The binder covers a largely helical surface of its target, a bacterial PadR N-terminal domain-containing transcription regulator. Aromatic side chains and helical glycines lie in this patch alongside charged and polar groups. Every structure, contact and binding outcome described here comes from computational prediction rather than measurement.

Target sequence: MEPCILLLLSKGPSHGYGLLDDLEKQCGETPDVGNLYRTLRRMEKDGWVSSNWGTGENGPKKRVYELTDDGKEFLHSWAGGLEKNKELIDRFLEGFKKQFGREGDK

Starting minibinder, 94 residues: SNEKEKTPKRAPHLLELIELLKKEQSELEDEQKKKVLEEIIKEAEDFYEKYKNSPKFKKKFKDLNDYIFSKFILYSASSSLMSKVAKAAKKILN

The two are predicted to dock like this:
């Protein structure tokens, strides 16, 4: 959940319900609201995100979250680790296909 | 070299990161996770000896950081450990 929150907020500030919807649609995650807000609070305590009350033009104020500079660096560390792991996985699966063949897979 | 005083203090920050990793390792009971941290610590120590006086330290450290996070993801390191290491690495990358 944390890496997906970092990625979503790198695209712009968002409120909690926007993040909940985007986690499902873009990351395939379905956290409950309580877990999301606990995670956001922890991420803010650690300095990865910050929040302010947004201006609601025609509705109640909502807390808006945004990625900090430290959060951007943390996101890059996640991406670097994931990219290296993808390379390892791809190399393994190529070897598996050569050995046990998905010969119709062109 | 005569440029030692002009070199950014990135190498001392890596020693701090190594000490953090050793402390986290000593608190683990899971032998597999302890062995993963042992491998990470050895790679970081070898990196320090190889690059501590190198102008390529920052660039090469990015590769080490990617390696560390690759291992953390594969072996399900705690969010707390990952957060601590990310903060320590920031001092090196900046």
């Amino acid at each position: 959940m944390e890496p997906c929150i970092l990625l979503l907020l790198s695209k712009g500030p968002s409120h909690g319900y926007g993040l909940l919807d985007d986690l499902e649609k873009q990351c395939g995650e379905t956290p409950d609201v309580g877990n999301l807000y606990r995670t956001l609070r922890r991420m803010e305590k650690d300095g990865w995100v910050s929040s302010n009350w947004g201006t609601g033009e025609n509705g109640p104020k909502k807390r808006v979250y945004e990625l900090t500079d430290d959060g951007k660096e943390f996101l890059h560390s996640w991406a670097g680790g994931l990219e290296k792991n993808k390379e390892l996985i791809d190399r393994f699966l190529e070897g598996f296909k050569k050995q046990f063949g998905r010969e119709g897979d062109k | 070299s005569n440029e030692k005083e002009k070199t950014p203090k990135r190498a001392p920050h890596l020693l701090e990161l190594i000490e953090l990793l050793k402390k986290e390792q000593s608190e683990l009971e899971d032998e597999q996770k302890k062995k993963v941290l042992e491998e990470i610590i050895k790679e970081a120590e070898d990196f320090y000896e190889k690059y501590k006086n190198s102008p390529k330290f920052k660039k090469k450290f990015k590769d080490l950081n990617d390696y560390i996070f690759s291992k953390f993801i594969l072996y399900s390191a705690s969010s707390s450990l990952m957060s601590k290491v990310a903060k320590a690495a920031k001092k090196i990358l900046n």

The binder meets the target through its third and fourth helices. Each mutant is made from and compared with the reference, the best design so far, which at first is the starting design.

## Mutant 1: I73M

Binder Ile73, in helix 3, rests against target Trp78, Gly81 and Leu82. Basically, I73M pushes predicted binding sharply downward. No reliable bound arrangement emerges. A glycine lets a partner approach its helix closely, and compact isoleucine probably fits that space better than long, flexible methionine.

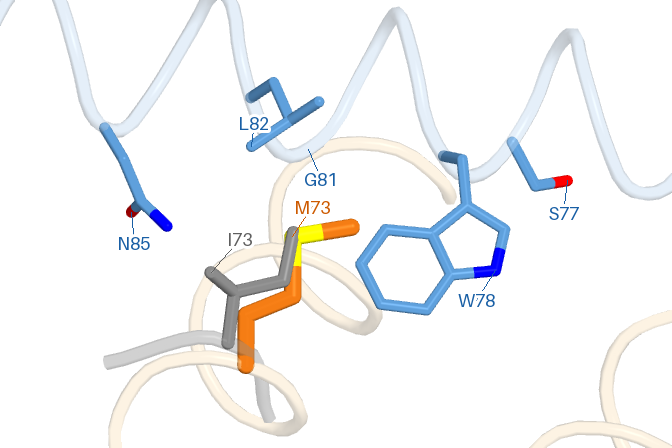
I73M is shown with the old side chain in gray, the new one in orange, and target residues including Trp78, Gly81 and Leu82 in blue. Throughout, dashed lines are the polar contacts of just the one model drawn; the text follows the consensus of the predictions, so the two can differ.

## Mutant 2: S70Y

Binder Ser70, also in helix 3, touches target Gly81 and Lys84 and hydrogen-bonds to Asn85. With S70Y in place, computed binding falls steeply. The binder's placement becomes uncertain, plausibly because a tyrosine ring cannot fit where the helices run so close.

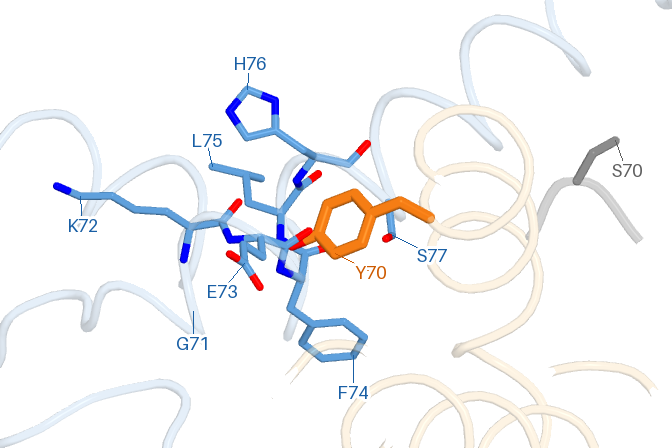
S70Y is laid onto the reference pose, with target residues Gly71 through Ser77 drawn.

## Mutant 3: F69H/L74A/K87I

Binder Phe69 lies on target Phe74 and Ser77, binder Leu74 on target Asn85, and binder Lys87 on target Asp46 and Trp48. The binder is modified through F69H/L74A/K87I, and its predicted affinity falls a long way. The modelled complex is too uncertain to read. Lost hydrophobic surface could matter, as could losing the lysine's hydrogen bond to the target Asp46 backbone.

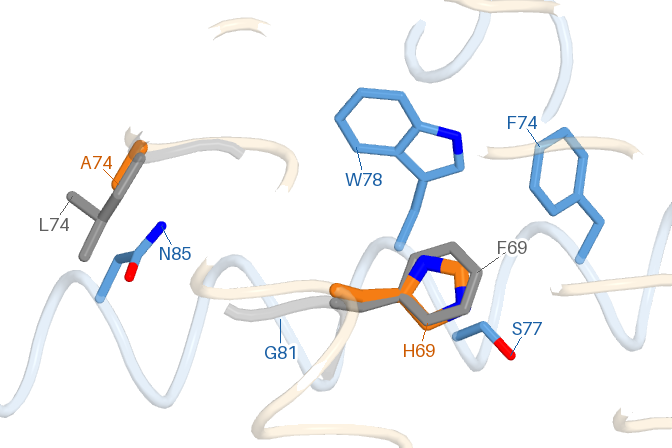
F69H and L74A appear with target Phe74, Ser77 and Asn85.

## Mutant 4: F69L/M82F

Binder Phe69 contacts target Phe74 and Ser77, while Met82, in binder helix 4, meets target Trp78. With F69L/M82F in place, binding is predicted to be far weaker than for the reference. No convincing docking results. Both positions remain hydrophobic, which suggests that shape matters too.

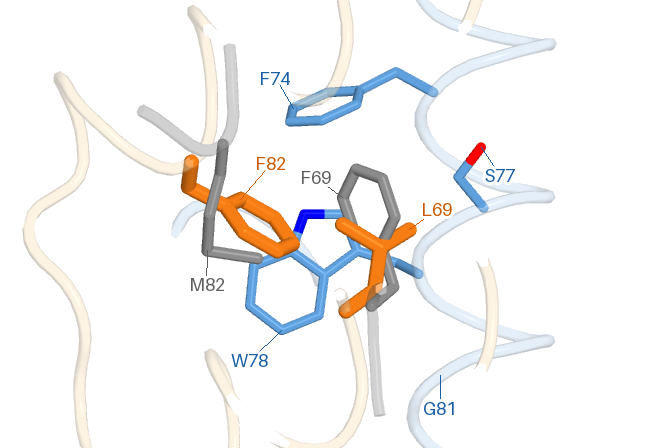
F69L/M82F is shown beside target Phe74, Ser77 and Trp78.

## Mutant 5: D66R/A86K/K87E

Binder Asp66 sits over target Gly80, Ala86 against target Trp48 and Phe74, and Lys87 against target Asp46 and Trp48. Here's my read on D66R/A86K/K87E: a large loss in predicted affinity. The new contacts cannot be assigned. Lysine may crowd the aromatic rings, and glutamate may repel target Asp46.

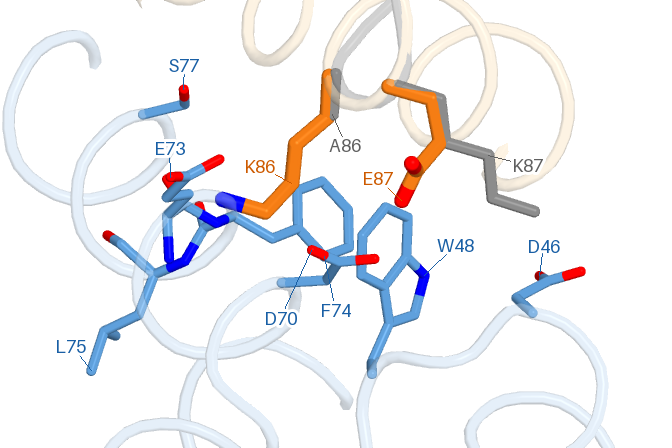
A86K and K87E are laid onto the reference pose, with target Asp46, Trp48 and Phe74.

## Mutant 6: D66V/I73F

Binder Asp66 touches target Gly80, and binder Ile73 fits among target Trp78, Gly81 and Leu82. What is modelled here is D66V/I73F, and it appears to impair binding severely. The binder finds no well-defined position. The phenylalanine may be too bulky, although the valine could also contribute.

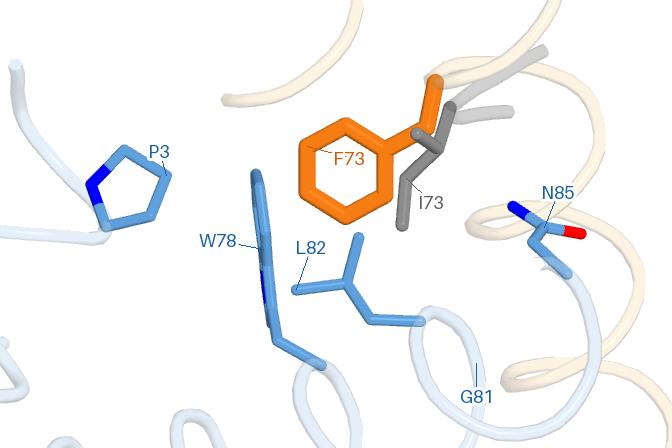
I73F is drawn with target Trp78, Gly81 and Leu82.

## Mutant 7: N65E/F69I/S79H

Binder Asn65 and Ser79 hydrogen-bond to target Ser77 and Glu2, respectively, and binder Phe69 covers target Phe74 and Ser77. Basically, N65E/F69I/S79H drives expected binding far down. There is no trustworthy interface to inspect, and disturbed hydrogen bonds or the missing ring could each be responsible.

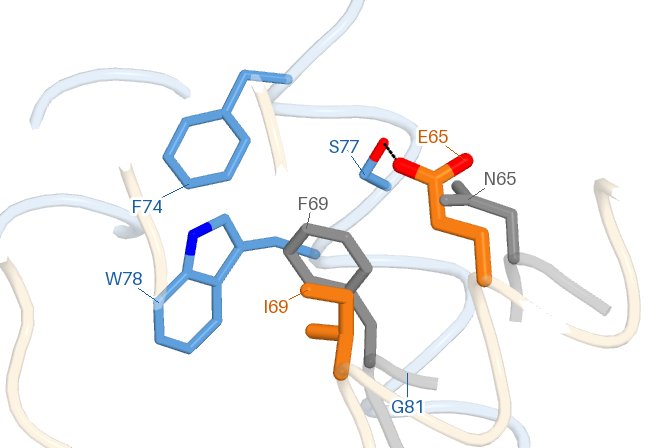
F69I and N65E appear with target Phe74, Ser77 and Trp78.

## Mutant 8: D66Q

Binder Asp66, in helix 3, leans on target Gly80. With D66Q in place, predicted binding falls. Glutamine touches the same glycine, so the contacts do not explain the loss. One possibility is that aspartate's negative charge suits nearby target Lys84.

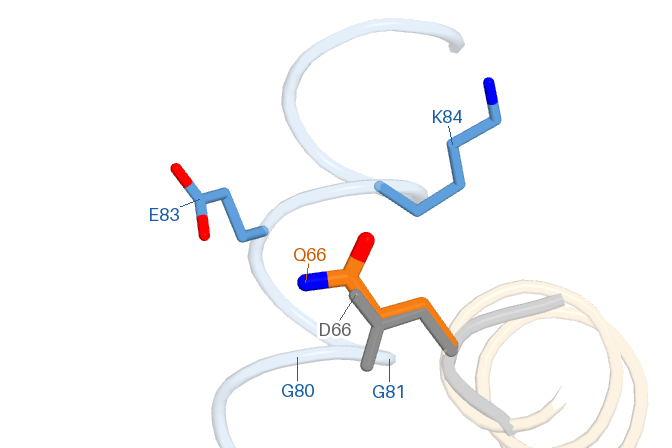
D66Q is shown with target Gly80, Glu83 and Lys84.

## Mutant 9: K56E/D66A/L81F

Binder Asp66 contacts target Gly80, whereas binder Lys56, in a loop, and Leu81, in helix 4, have no lasting target partner. The binder is altered through K56E/D66A/L81F, and its computed affinity falls. Of the new residues, only Ala66 reaches the target, at Gly80 and Lys84, and binder Lys87 loses its packing against target Asp46. Removing the aspartate may again be the cost, though it is not isolated here.

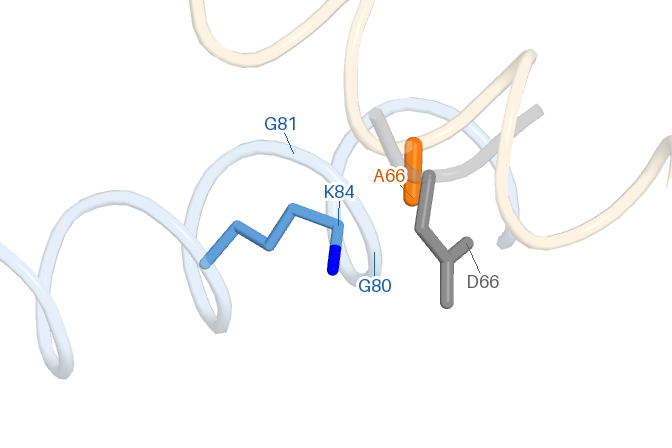
D66A is drawn beside target Gly80, Gly81 and Lys84.

## Mutant 10: F69Y/I73F

Binder Phe69 and Ile73 together cover target Phe74, Ser77, Trp78, Gly81 and Leu82. With F69Y/I73F in place, modelled binding is much weaker than for the reference. The chains adopt no dependable arrangement, perhaps because both substitutions add volume to a snug region.

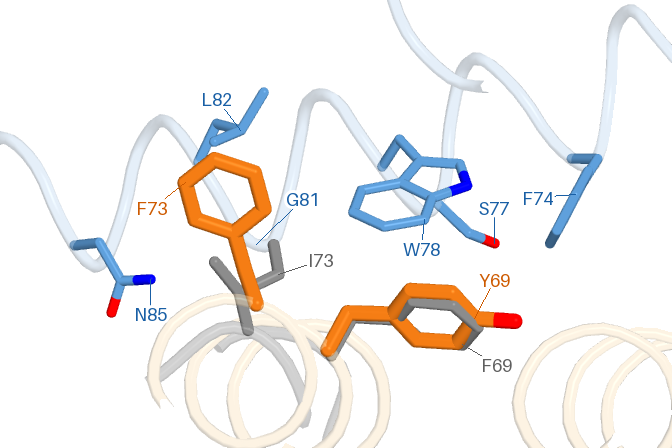
F69Y/I73F appears with target Phe74, Trp78, Gly81 and Leu82.

## Mutant 11: Y67F

Binder Tyr67, in helix 3, makes no persistent contact with the target. My read on Y67F: probably no real difference in predicted affinity. Phenylalanine makes none either, so the hydroxyl seems dispensable. The starting design remains the reference.

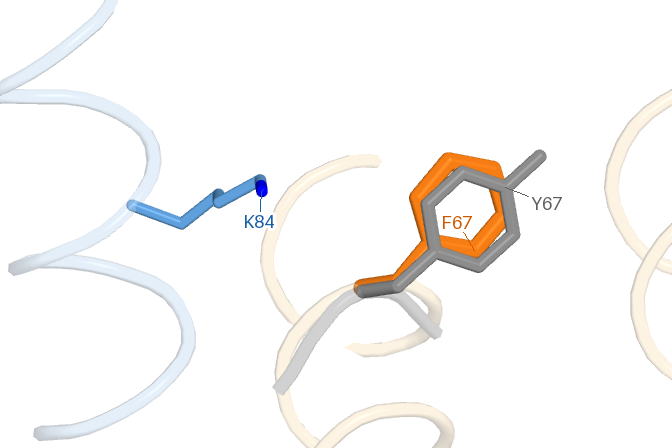
Y67F is shown with target Lys84.

## Mutant 12: S83M

Binder Ser83, in helix 4, hydrogen-bonds to target Asp46 and touches Trp48. What is modelled in this case is S83M, and it appears to enhance binding. Methionine gives up the hydrogen bond but spans target Trp48, Asp70 and Phe74. Target Trp48 now meets binder Ser79 instead of Ala86 and Lys87. Extra buried surface probably outweighs the losses, and this mutant becomes the reference.

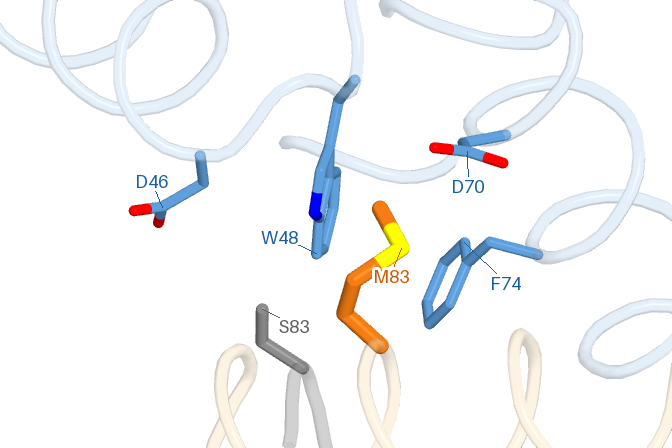
S83M is drawn with target Asp46, Trp48, Asp70 and Phe74.

## Mutant 13: S79A/M82L/K90H

Binder Ser79 hydrogen-bonds to target Glu2 and touches Trp48, and binder Met82 lies on target Phe74 and Trp78. Binder Lys90 forms a salt bridge with target Asp70 and contacts Glu73. Basically, S79A/M82L/K90H pushes predicted binding steeply downward. The complex is poorly defined, possibly because polar links and hydrophobic packing along helix 4 are disturbed together.

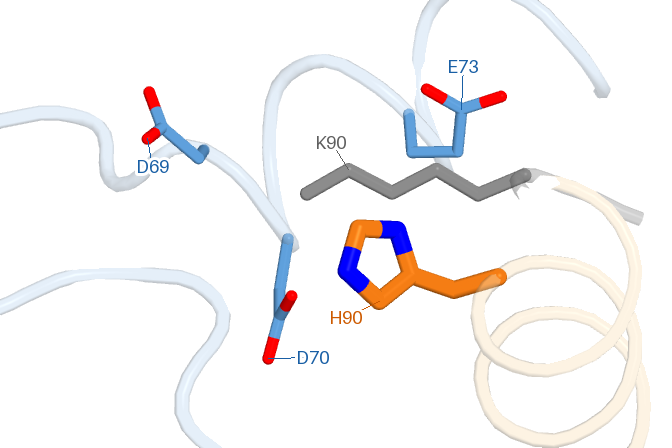
K90H appears with target Asp69, Asp70 and Glu73.

## Mutant 14: S70G/M82I

Binder Ser70 engages target Gly81, Lys84 and Asn85, while binder Met82 bridges target Phe74 and Trp78. With S70G/M82I in place, computed binding falls heavily. Glycine retains only the backbone hydrogen bond to target Asn85, and isoleucine reaches only target Phe74. Thinner packing at either site is a likely cause, and glycine may also loosen the helix.

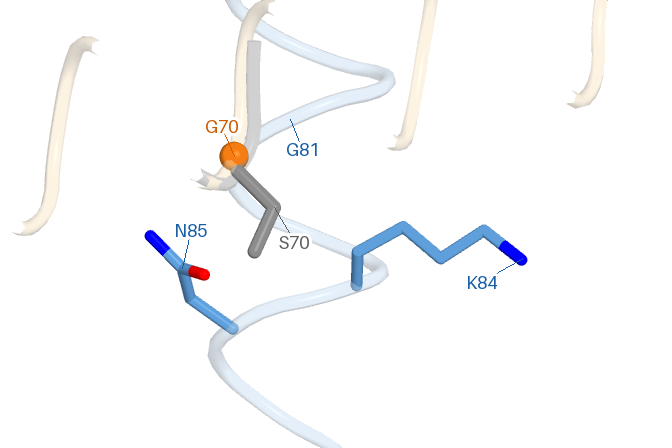
S70G is shown beside target Gly81, Lys84 and Asn85.

## Mutant 15: K35E

Binder Lys35 lies in helix 2, away from the interface. The binder is modified through K35E, and its predicted affinity holds steady. Glutamate is likewise out of the target's reach, which presumably makes the charge reversal harmless. It is not carried forward.

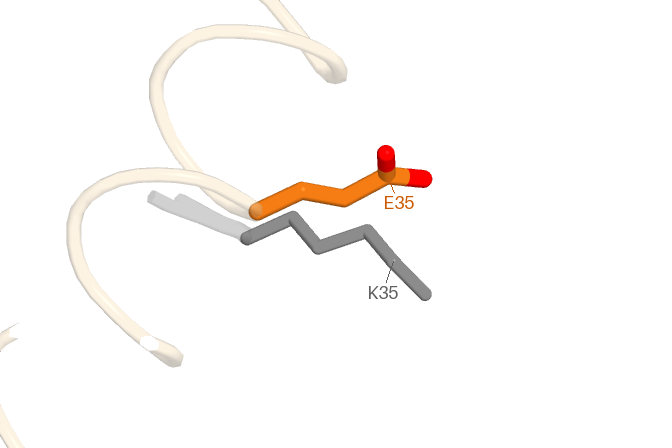
K35E is shown with no target residue near enough to draw.

## Mutant 16: Y67W/S79Y/M83S

Binder Tyr67 has no regular target partner, Ser79 meets target Glu2 and Trp48, and Met83 covers target Trp48, Asp70 and Phe74. With Y67W/S79Y/M83S in place, binding is predicted to be far stronger than for the reference.

Binder Trp67 reaches target Lys84. Binder Tyr79 nestles among target Glu2, Arg42, Met43, Trp48 and Phe74, and both it and the restored Ser83 hydrogen-bond to target Asp46 and Trp48. A ring tipped with a hydroxyl seems well suited to this partly greasy, partly polar site, though the substitutions are not tested separately. This mutant becomes the reference, undoing S83M.

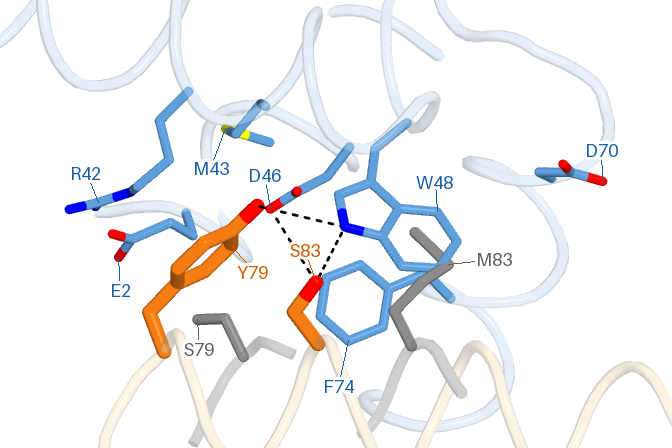
S79Y and M83S appear with target Glu2, Arg42, Met43, Asp46, Trp48 and Phe74.

## Mutant 17: K90L/N94Q

Binder Lys90 forms a salt bridge with target Asp70, and the binder's terminal Asn94 only grazes target Glu73. Here's my read on K90L/N94Q: a gain in predicted affinity. Leu90 settles against target Trp48, Asp70 and Glu73, Gln94 hydrogen-bonds to target Asp70, and binder Phe69 gains contact with target Trp78. Broader packing and a hydrogen bond apparently more than repay the lost salt bridge. Both substitutions join the reference.

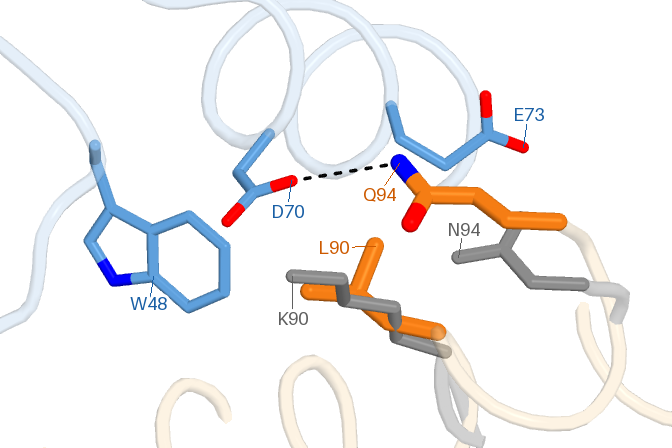
K90L/N94Q is drawn with target Trp48, Asp70 and Glu73.

## Mutant 18: F69N

Binder Phe69 now lies across target Phe74, Ser77 and Trp78. The substitution modelled is F69N, and it appears to impair binding greatly. Asparagine touches only target Ser77, and binder Gln94 loses its hydrogen bond to target Asp70. A small polar amide probably cannot replace a ring that covers aromatic surface.

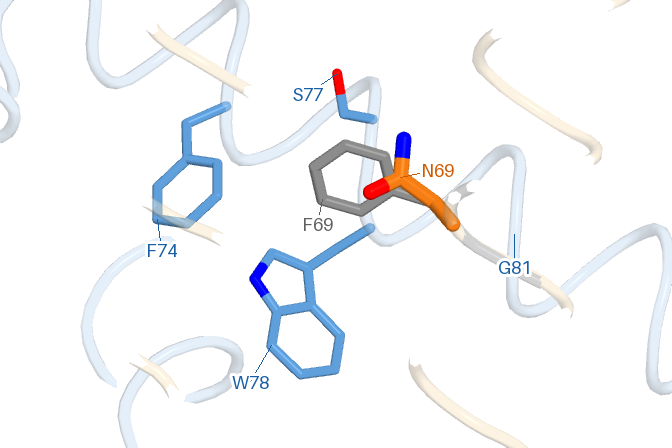
F69N is shown with target Phe74, Ser77 and Trp78.

## Mutant 19: Y79I/L90M

Binder Tyr79 fills the site around target Met43 and hydrogen-bonds to Asp46 and Trp48, while binder Leu90 contacts target Trp48, Asp70 and Glu73. Basically, Y79I/L90M sends expected binding far downward. Methionine keeps leucine's partners, but isoleucine touches only target Glu2 and Trp78. Target Asp46 also loses its hydrogen bond with binder Ser83 and its salt bridge with binder Lys87. Removing the tyrosine is therefore the likelier cause, though not a proven one.

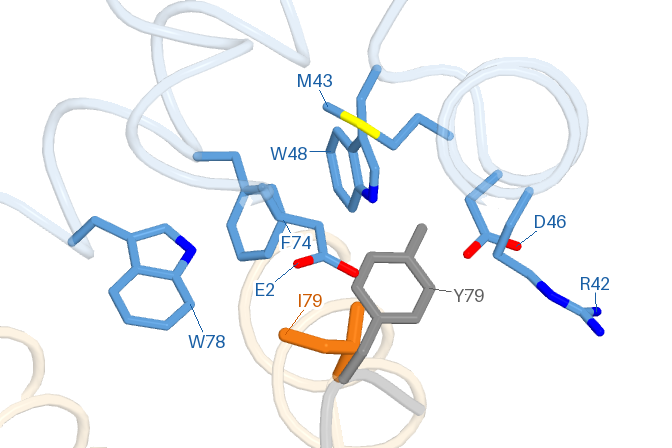
Y79I appears with target Glu2, Met43, Asp46, Trp48 and Trp78.

## What the target asks of a binder

The best design is mutant 17, which carries Y67W/S79Y/K90L/N94Q and is predicted to bind far better than the start, with a confidently modelled interface.

Final sequence: SNEKEKTPKRAPHLLELIELLKKEQSELEDEQKKKVLEEIIKEAEDFYEKYKNSPKFKKKFKDLNDWIFSKFILYSASYSLMSKVAKAALKILQ

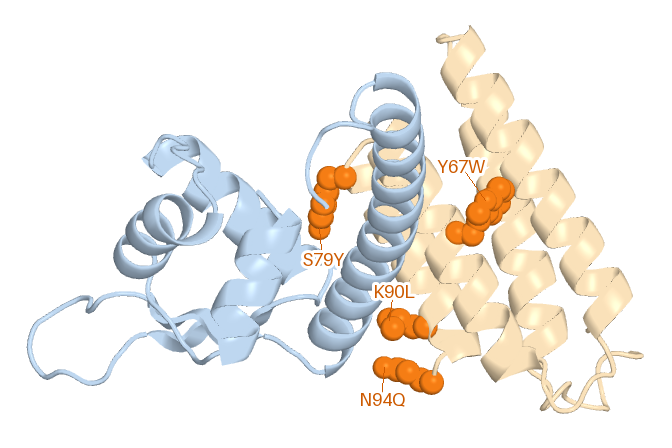
The final complex shows the target in pale blue, the binder in pale orange, and side chains that differ from the start as orange spheres.

On binder helix 3, the predictions favor phenylalanine at 69 against target Phe74 and Trp78, with compact isoleucine at 73 and small, polar serine at 70 over target Gly81. Aspartate is preferred at 66. Single substitutions support each of these choices.

On binder helix 4, they favor tyrosine at 79, supported by Ser83 and Lys87, to give target Asp46 and Trp48 both packing and polar partners. Methionine at 83 is favored over serine when position 79 is still serine. The best design also has flexible Met82, small Ala86 and hydrophobic Leu90, with Trp67 and Gln94 at the edges of the interface. Evidence for these residues, and for Tyr79 and Lys87, comes from combined substitutions.

The predictions argue against added bulk at binder positions 70 and 73, against removing the rings at 69 and 79, and, more tentatively, against a charge at 86 or an acid at 87. Overall, they favor a close fit over the target's glycines, hydrophobic cover for its aromatic rings, and hydrogen-bond donors for its aspartates.